# Designing an antibody Fv against a Spartinivicinus Hpt domain

This site asks a binder to cover exposed nonpolar side chains on a helical surface while accommodating acids and bases that lie side by side, so a charge that complements one neighbour may repel the next. The target is an Hpt domain-containing protein from Spartinivicinus, possibly a single domain of it.

Target sequence: MIESHVDLDAILELKAVMEDEFAMLVETFMRDSSMRIEGMASAIAESDAYRLRELAHSMKGSCFNMGIMPLGNMCLTLEEKGKKGDIRGTETVLADIEQEYKLVEGFLKSTIN

Starting Fv: VH: DVQLQESGPGLVKPSQSLSLTCTVTGYANPSKYILNWIRQFPGNKLEWMGYILADGDTDYNPSLKSRISITRDTSKNQFFLQLNSVTTEDTATYYCAILNDAVDYWGQGTLVTVSA VL: DIVLTQSPTIMSVSPGEKVTLTCSASSSVSTDDLYWYQQKPGSSPKVWIYSTSKLASGVPARFSGSGSGTSYSLTISSMEAEDAASYFCLQDDTDPYTFGGGTKLELK

Modelled complex:
Amino acid sequence: MIESHVDLDAILELKAVMEDEFAMLVETFMRDSSMRIEGMASAIAESDAYRLRELAHSMKGSCFNMGIMPLGNMCLTLEEKGKKGDIRGTETVLADIEQEYKLVEGFLKSTIN
Amino acid sequence: DVQLQESGPGLVKPSQSLSLTCTVTGYANPSKYILNWIRQFPGNKLEWMGYILADGDTDYNPSLKSRISITRDTSKNQFFLQLNSVTTEDTATYYCAILNDAVDYWGQGTLVTVSA
Amino acid sequence: DIVLTQSPTIMSVSPGEKVTLTCSASSSVSTDDLYWYQQKPGSSPKVWIYSTSKLASGVPARFSGSGSGTSYSLTISSMEAEDAASYFCLQDDTDPYTFGGGTKLELK
Repeated sequence: MIESHVDLDAILELKAVMEDEFAMLVETFMRDSSMRIEGMASAIAESDAYRLRELAHSMKGSCFNMGIMPLGNMCLTLEEKGKKGDIRGTETVLADIEQEYKLVEGFLKSTIN
Repeated sequence: DVQLQESGPGLVKPSQSLSLTCTVTGYANPSKYILNWIRQFPGNKLEWMGYILADGDTDYNPSLKSRISITRDTSKNQFFLQLNSVTTEDTATYYCAILNDAVDYWGQGTLVTVSA
Repeated sequence: DIVLTQSPTIMSVSPGEKVTLTCSASSSVSTDDLYWYQQKPGSSPKVWIYSTSKLASGVPARFSGSGSGTSYSLTISSMEAEDAASYFCLQDDTDPYTFGGGTKLELK
């Protein structure tokens, strides 16, 4: 159920209010999220906890602003691991983020045809 | 809407263990929560006790680390606090909380009194 | 641990007056990781300001936050009766997360 992954009412309200600008909001979110996920993968491979923290923080913020709470909470987990300087198990959390993002991305694409 | 509710005994004897449950409702998605335990002493001082991350990893306030355990049952959306070897200085209102920057969710709090 | 010191412990203010609450940190805190909470008697704390200066949802525009490094403040441009509460700062930059001791703001 998509409702367990996004605040559907909030997203549909944004779409109704923003009209033509909604597509740009969604496209910007998807582009930035893809870049941040790639950056987080690089940060993990390089054991760069600070960069992991910063990228996860940014993606968390974008998710929460759009009502995409499960993905945002996964990003918050990576942010907290980056704060601690402990990147053990972050590959698994990032894999979960990638899986959740693909589901969210598919939904968002359907809102803009 | 997300709601948190603490439950457990309101009175605990010194040297025993304090055990509390946090039940989370209104979150229908399968992803995990980051759940914090925070207590407020008489006189209103707040203390972060620790959290459990979405992957089950925990971190605890060093002042409590030898005595505290935070666990969860994700199938029931329940989180648990255990604090061992309590003294009267552990008398406080205990909260569970989800802290998400601009929006946070706190339980109503439950008073636990440690008294002989 | 980062110690957050709030002073004064109690502040009494007349309606319409400007209020400034301070939070001093024992070492530097990132502006992204400094929060203010409001708590009224009988209720749990509520996030009021996050990331130093961003207002939580529903917070009146008369509130603002500022600061950096070790010195942070919450300002109310004009005191209203509903603003009487206890205010706590929180940092989550460094584990453990720590709260300030709070300032009780009273209406004179």

All structures and effects on binding described here are computed predictions, not experimental measurements. H: and L: mark the binder's heavy and light chains, each numbered sequentially, and unprefixed residues belong to the target.

At the outset, CDR-H2 lies across T77, E80 and K81, CDR-H3 covers F64 and M69, and light-chain aspartates pair with R53 and K83. This Fv is the first lead, and each design is built on the current lead and compared with it.

1. L:Y97R, in CDR-L3, leaves predicted binding about the same and is not kept. The tyrosine's hydrogen bond to E80 becomes a salt bridge, while H:I34 loses touch with T77 and like-charge approaches to E79 and E80 disappear. Either side chain seems an adequate partner for E80.

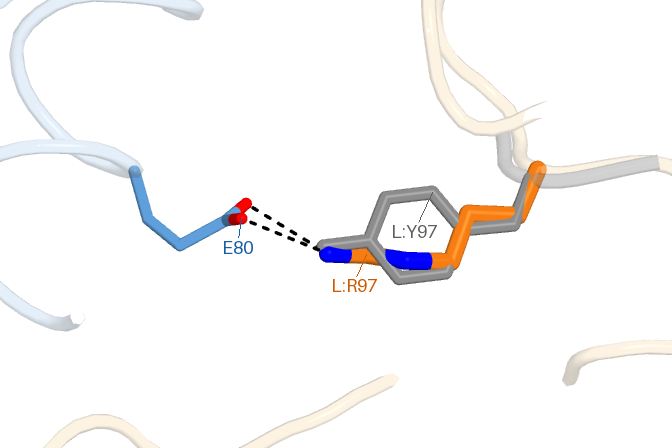
L:Y97R beside E80, with the old side chain gray, the new one orange and the target blue. Here and below, any dashes link polar atoms that lie close in one sampled model; the text goes by what most predictions agree on, which may be fewer bonds.

2. H:Y51P, in CDR-H2, is predicted to strengthen binding and gives a new lead. Proline abandons the tyrosine's packing and hydrogen bond with E80 and makes no lasting contact itself. Among other shifts, L:D95 gains a salt bridge to K83 and L:D93 a backbone hydrogen bond to R53, while H:D101 loses its bridge to K60. The benefit may therefore come indirectly, from the interface resettling.

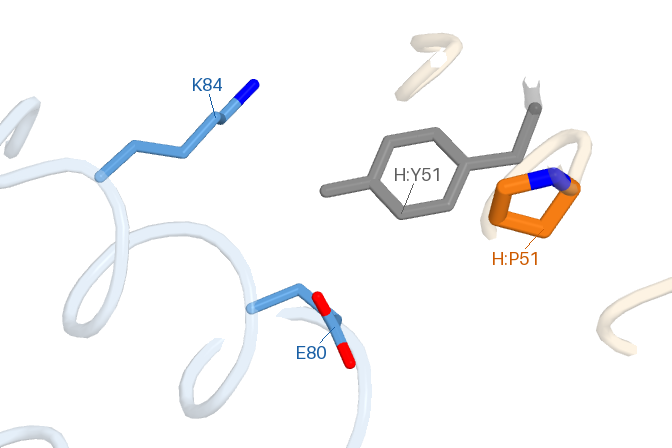
H:Y51P with target residues E80 and K84.

3. With H:N100D, in CDR-H3, the modelled interaction gets weaker, so asparagine stays. Aspartate still rests against F64 and M69 and even adds a hydrogen bond to N73. Placing a charge beside nonpolar groups may cost more here than that bond returns.

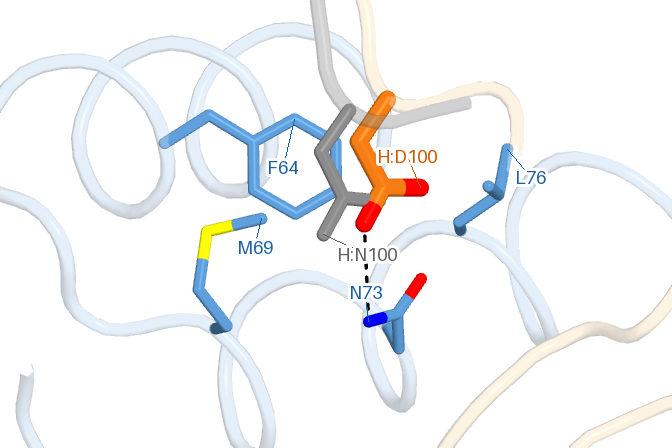
H:N100D with F64, M69, N73 and L76.

4. L:V29I, in CDR-L1, ranks level with the current lead and is set aside. Neither side chain engages the target consistently, so the extra carbon apparently has nothing to cover.

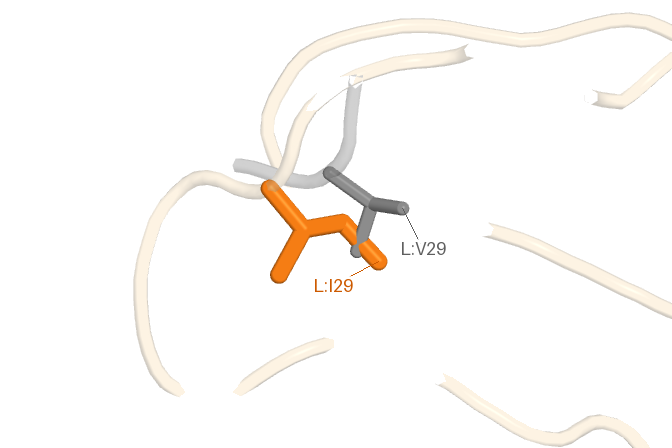
L:V29I, with no target residue near enough to draw.

5. L:Y97V is expected to reduce affinity sharply and is dropped. Valine cannot replace the hydrogen bond to E80. H:L53 also comes away from that glutamate and L:D32 loses its hydrogen bond to H57, and new salt bridges to R53 and K60 fail to compensate. Since arginine is tolerated, the position probably needs a long side chain that donates a hydrogen bond.

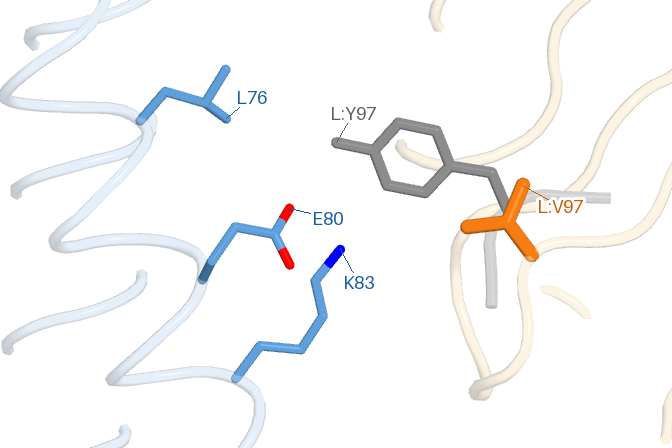
L:Y97V with L76, E80 and K83.

6. H:I34V, in CDR-H1, ranks higher and is carried forward. Valine keeps the contacts with N73 and L76 and adds a backbone hydrogen bond to N73. Trimming the side chain plausibly lets the main chain settle closer to the helix.

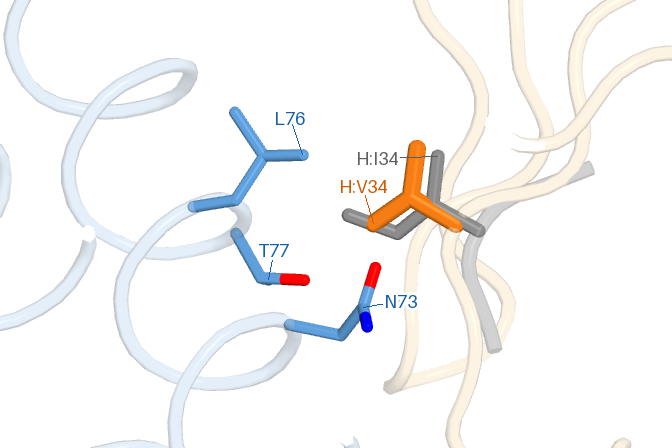
H:I34V with N73, L76 and T77.

7. H:N100D, made on this new lead, has little predicted effect and is not adopted. Asparagine now hydrogen-bonds to N73 as well, so both residues have the same partners in F64, M69 and N73. These contacts do not explain why the earlier penalty fades.

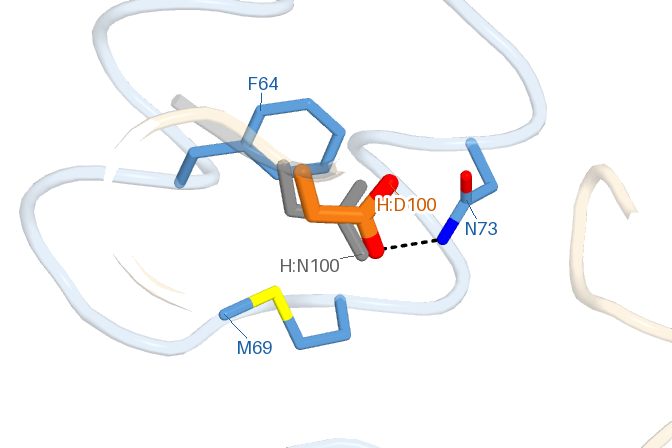
H:N100D with F64, M69 and N73.

8. H:A54I, in CDR-H2, is expected to enhance affinity and joins the current lead. The backbone hydrogen bond to T77 survives, and the larger side chain now lies against N73, M74 and T77. Isoleucine probably helps by burying helix surface that alanine leaves open.

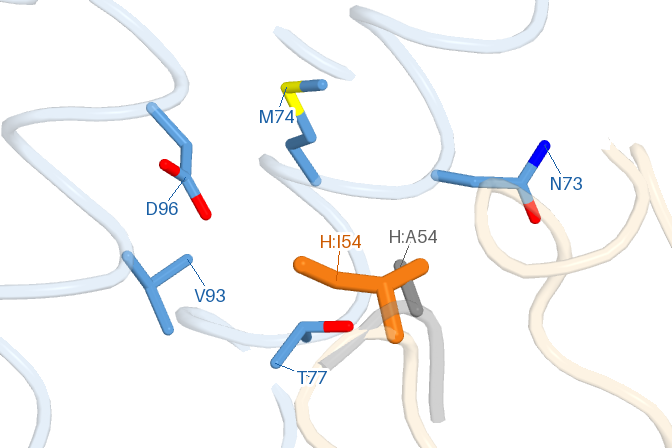
H:A54I with N73, M74, T77, V93 and D96.

9. H:N100D, now alongside H:I54, ranks about the same, and the current lead stands. Contact with F64 and M69 persists, as does the bond to N73, consistent with the similar shapes of aspartate and asparagine.

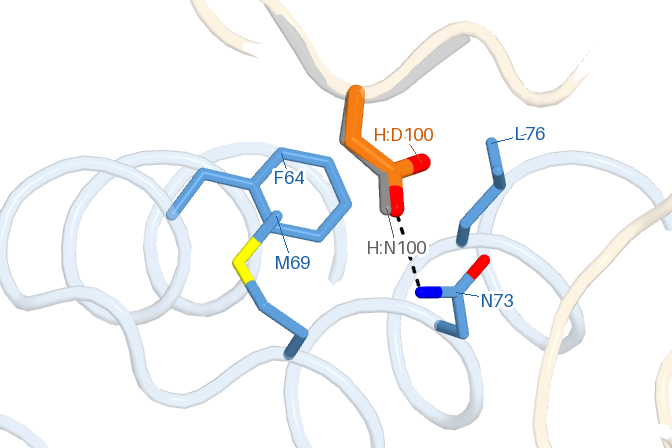
H:N100D near F64, M69, N73 and L76.

10. H:N100W makes the design far less likely to bind, by the model, and is discarded. Tryptophan retains F64, M69 and the bond to N73, but its neighbours shift: the backbone bond to N73 passes from H:V34 to H:K32, and H:D101 leaves F64. The bulky indole seems to disturb the seating of both loops.

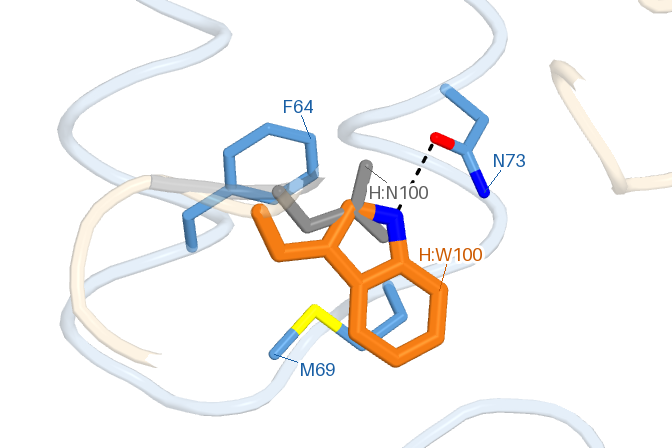
H:N100W with F64, M69 and N73.

11. After L:D93G, in CDR-L3, the modelled interaction is essentially unchanged, and aspartate is retained. Glycine gives up the salt bridge to R53 but preserves the backbone hydrogen bond. The ion pair may add little net stability, as is common when water competes for the charges.

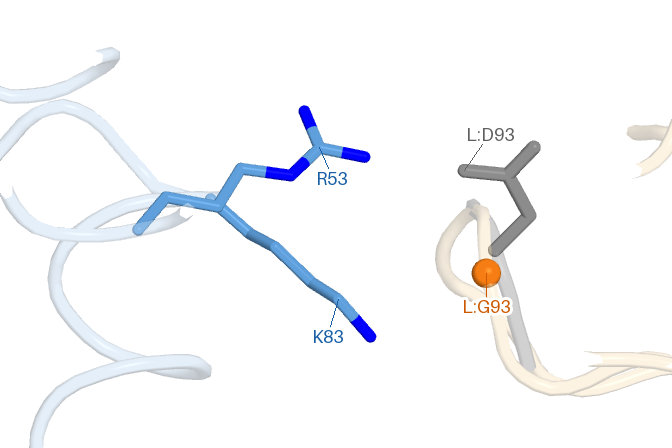
L:D93G with R53 and K83.

12. H:L53S, in CDR-H2, is predicted to weaken binding, so leucine remains. Leucine spans T77 and E80, whereas serine reaches only T77. Even glutamate has a nonpolar stem, and uncovering it is a likely source of the loss.

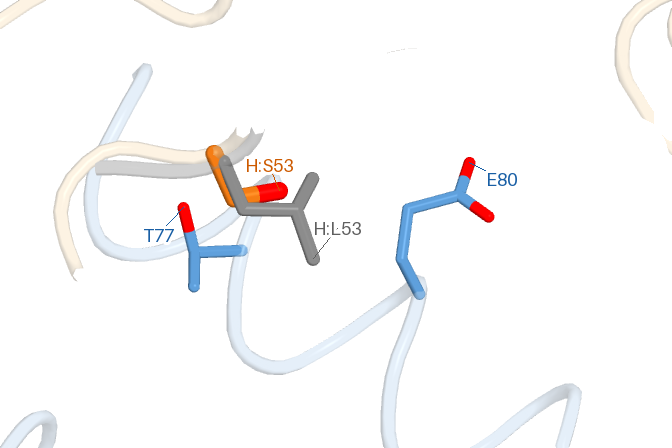
H:L53S with T77 and E80.

13. H:L99M, in CDR-H3, makes no clear difference to expected affinity and is left out. Leucine only grazes L76, and methionine finds no regular partner, so little seems to be at stake.

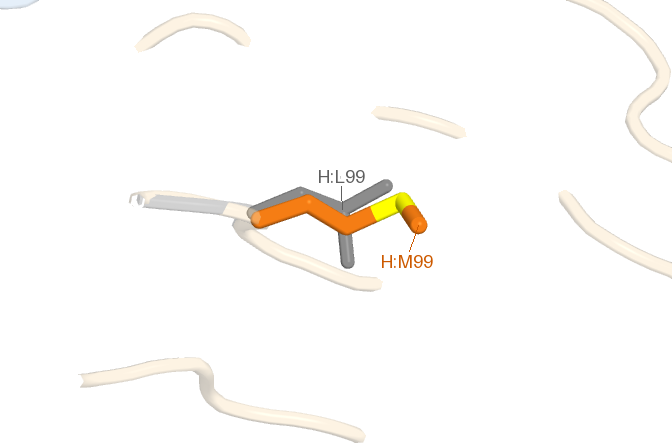
H:L99M, with no target residue within drawing range.

14. H:N100I ranks lower and is not kept. Isoleucine still covers F64 and M69, but its side chain cannot hydrogen-bond to N73. Added contact between H:V34 and N73 apparently does not make up for the missing polar group.

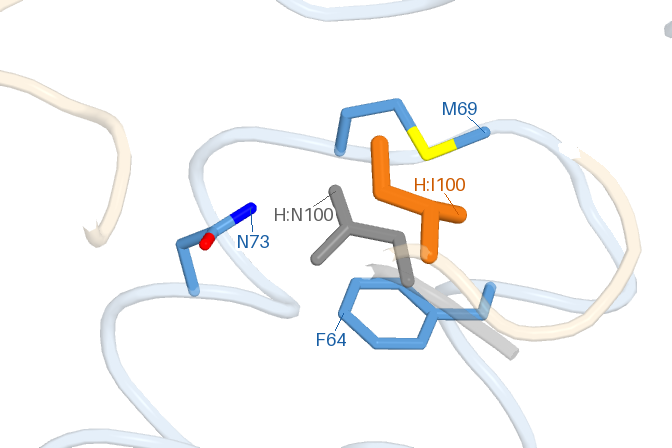
H:N100I with F64, M69 and N73.

15. With H:K32Q, in CDR-H1, predicted binding holds steady, and the current lead is unchanged. Lysine leans on P70 and M74, glutamine on P70 alone. Neither the charge nor this contact with M74 appears important.

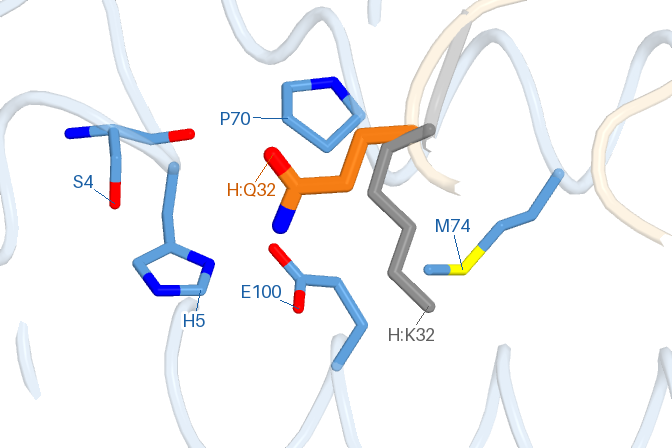
H:K32Q with S4, H5, P70, M74 and E100.

16. H:Y27L, also in CDR-H1, is predicted to strengthen binding and is kept. Tyrosine touches M69 in the starting Fv but has no persistent target contact in the current lead, and leucine has none either. The contacts leave this gain unexplained.

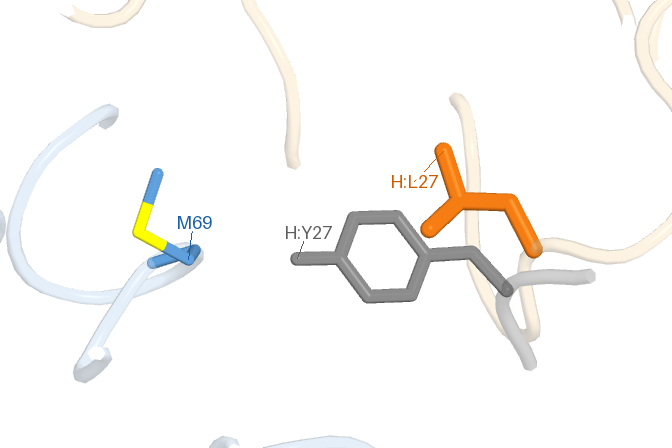
H:Y27L with M69.

The best design overall is design 16, which combines H:Y27L, H:I34V, H:Y51P and H:A54I. It ranks far higher than the starting Fv, and its interface is predicted with confidence.

Final Fv: VH: DVQLQESGPGLVKPSQSLSLTCTVTGLANPSKYVLNWIRQFPGNKLEWMGPILIDGDTDYNPSLKSRISITRDTSKNQFFLQLNSVTTEDTATYYCAILNDAVDYWGQGTLVTVSA VL: DIVLTQSPTIMSVSPGEKVTLTCSASSSVSTDDLYWYQQKPGSSPKVWIYSTSKLASGVPARFSGSGSGTSYSLTISSMEAEDAASYFCLQDDTDPYTFGGGTKLELK

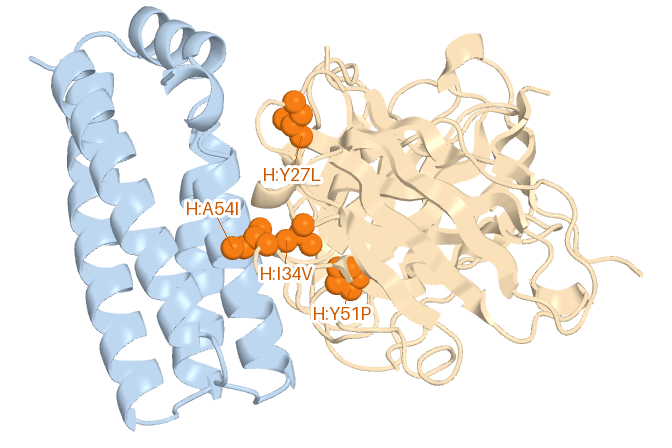
The final complex, with the target pale blue, the binder pale orange and the changed side chains as orange spheres.

For this target, the predictions favor a close heavy-chain fit along the helix from N73 to E80. That means compact valine at H:34, with its backbone bond to N73, and larger aliphatic side chains at H:53 and H:54 around T77. H:100 does best with a small polar residue that touches F64 and M69 while bonding to N73, and L:97 with a long donor for E80, either tyrosine or arginine. Proline at H:51 and leucine at H:27 are also favored, apparently indirectly. Aspartates pair with K81, K83 and R53, although the R53 salt bridge looks dispensable and the others are not tested directly. The predictions argue against great bulk or a purely nonpolar side chain at H:100, a small polar one at H:53 and a short nonpolar one at L:97, while aspartate at H:100 is neutral at best.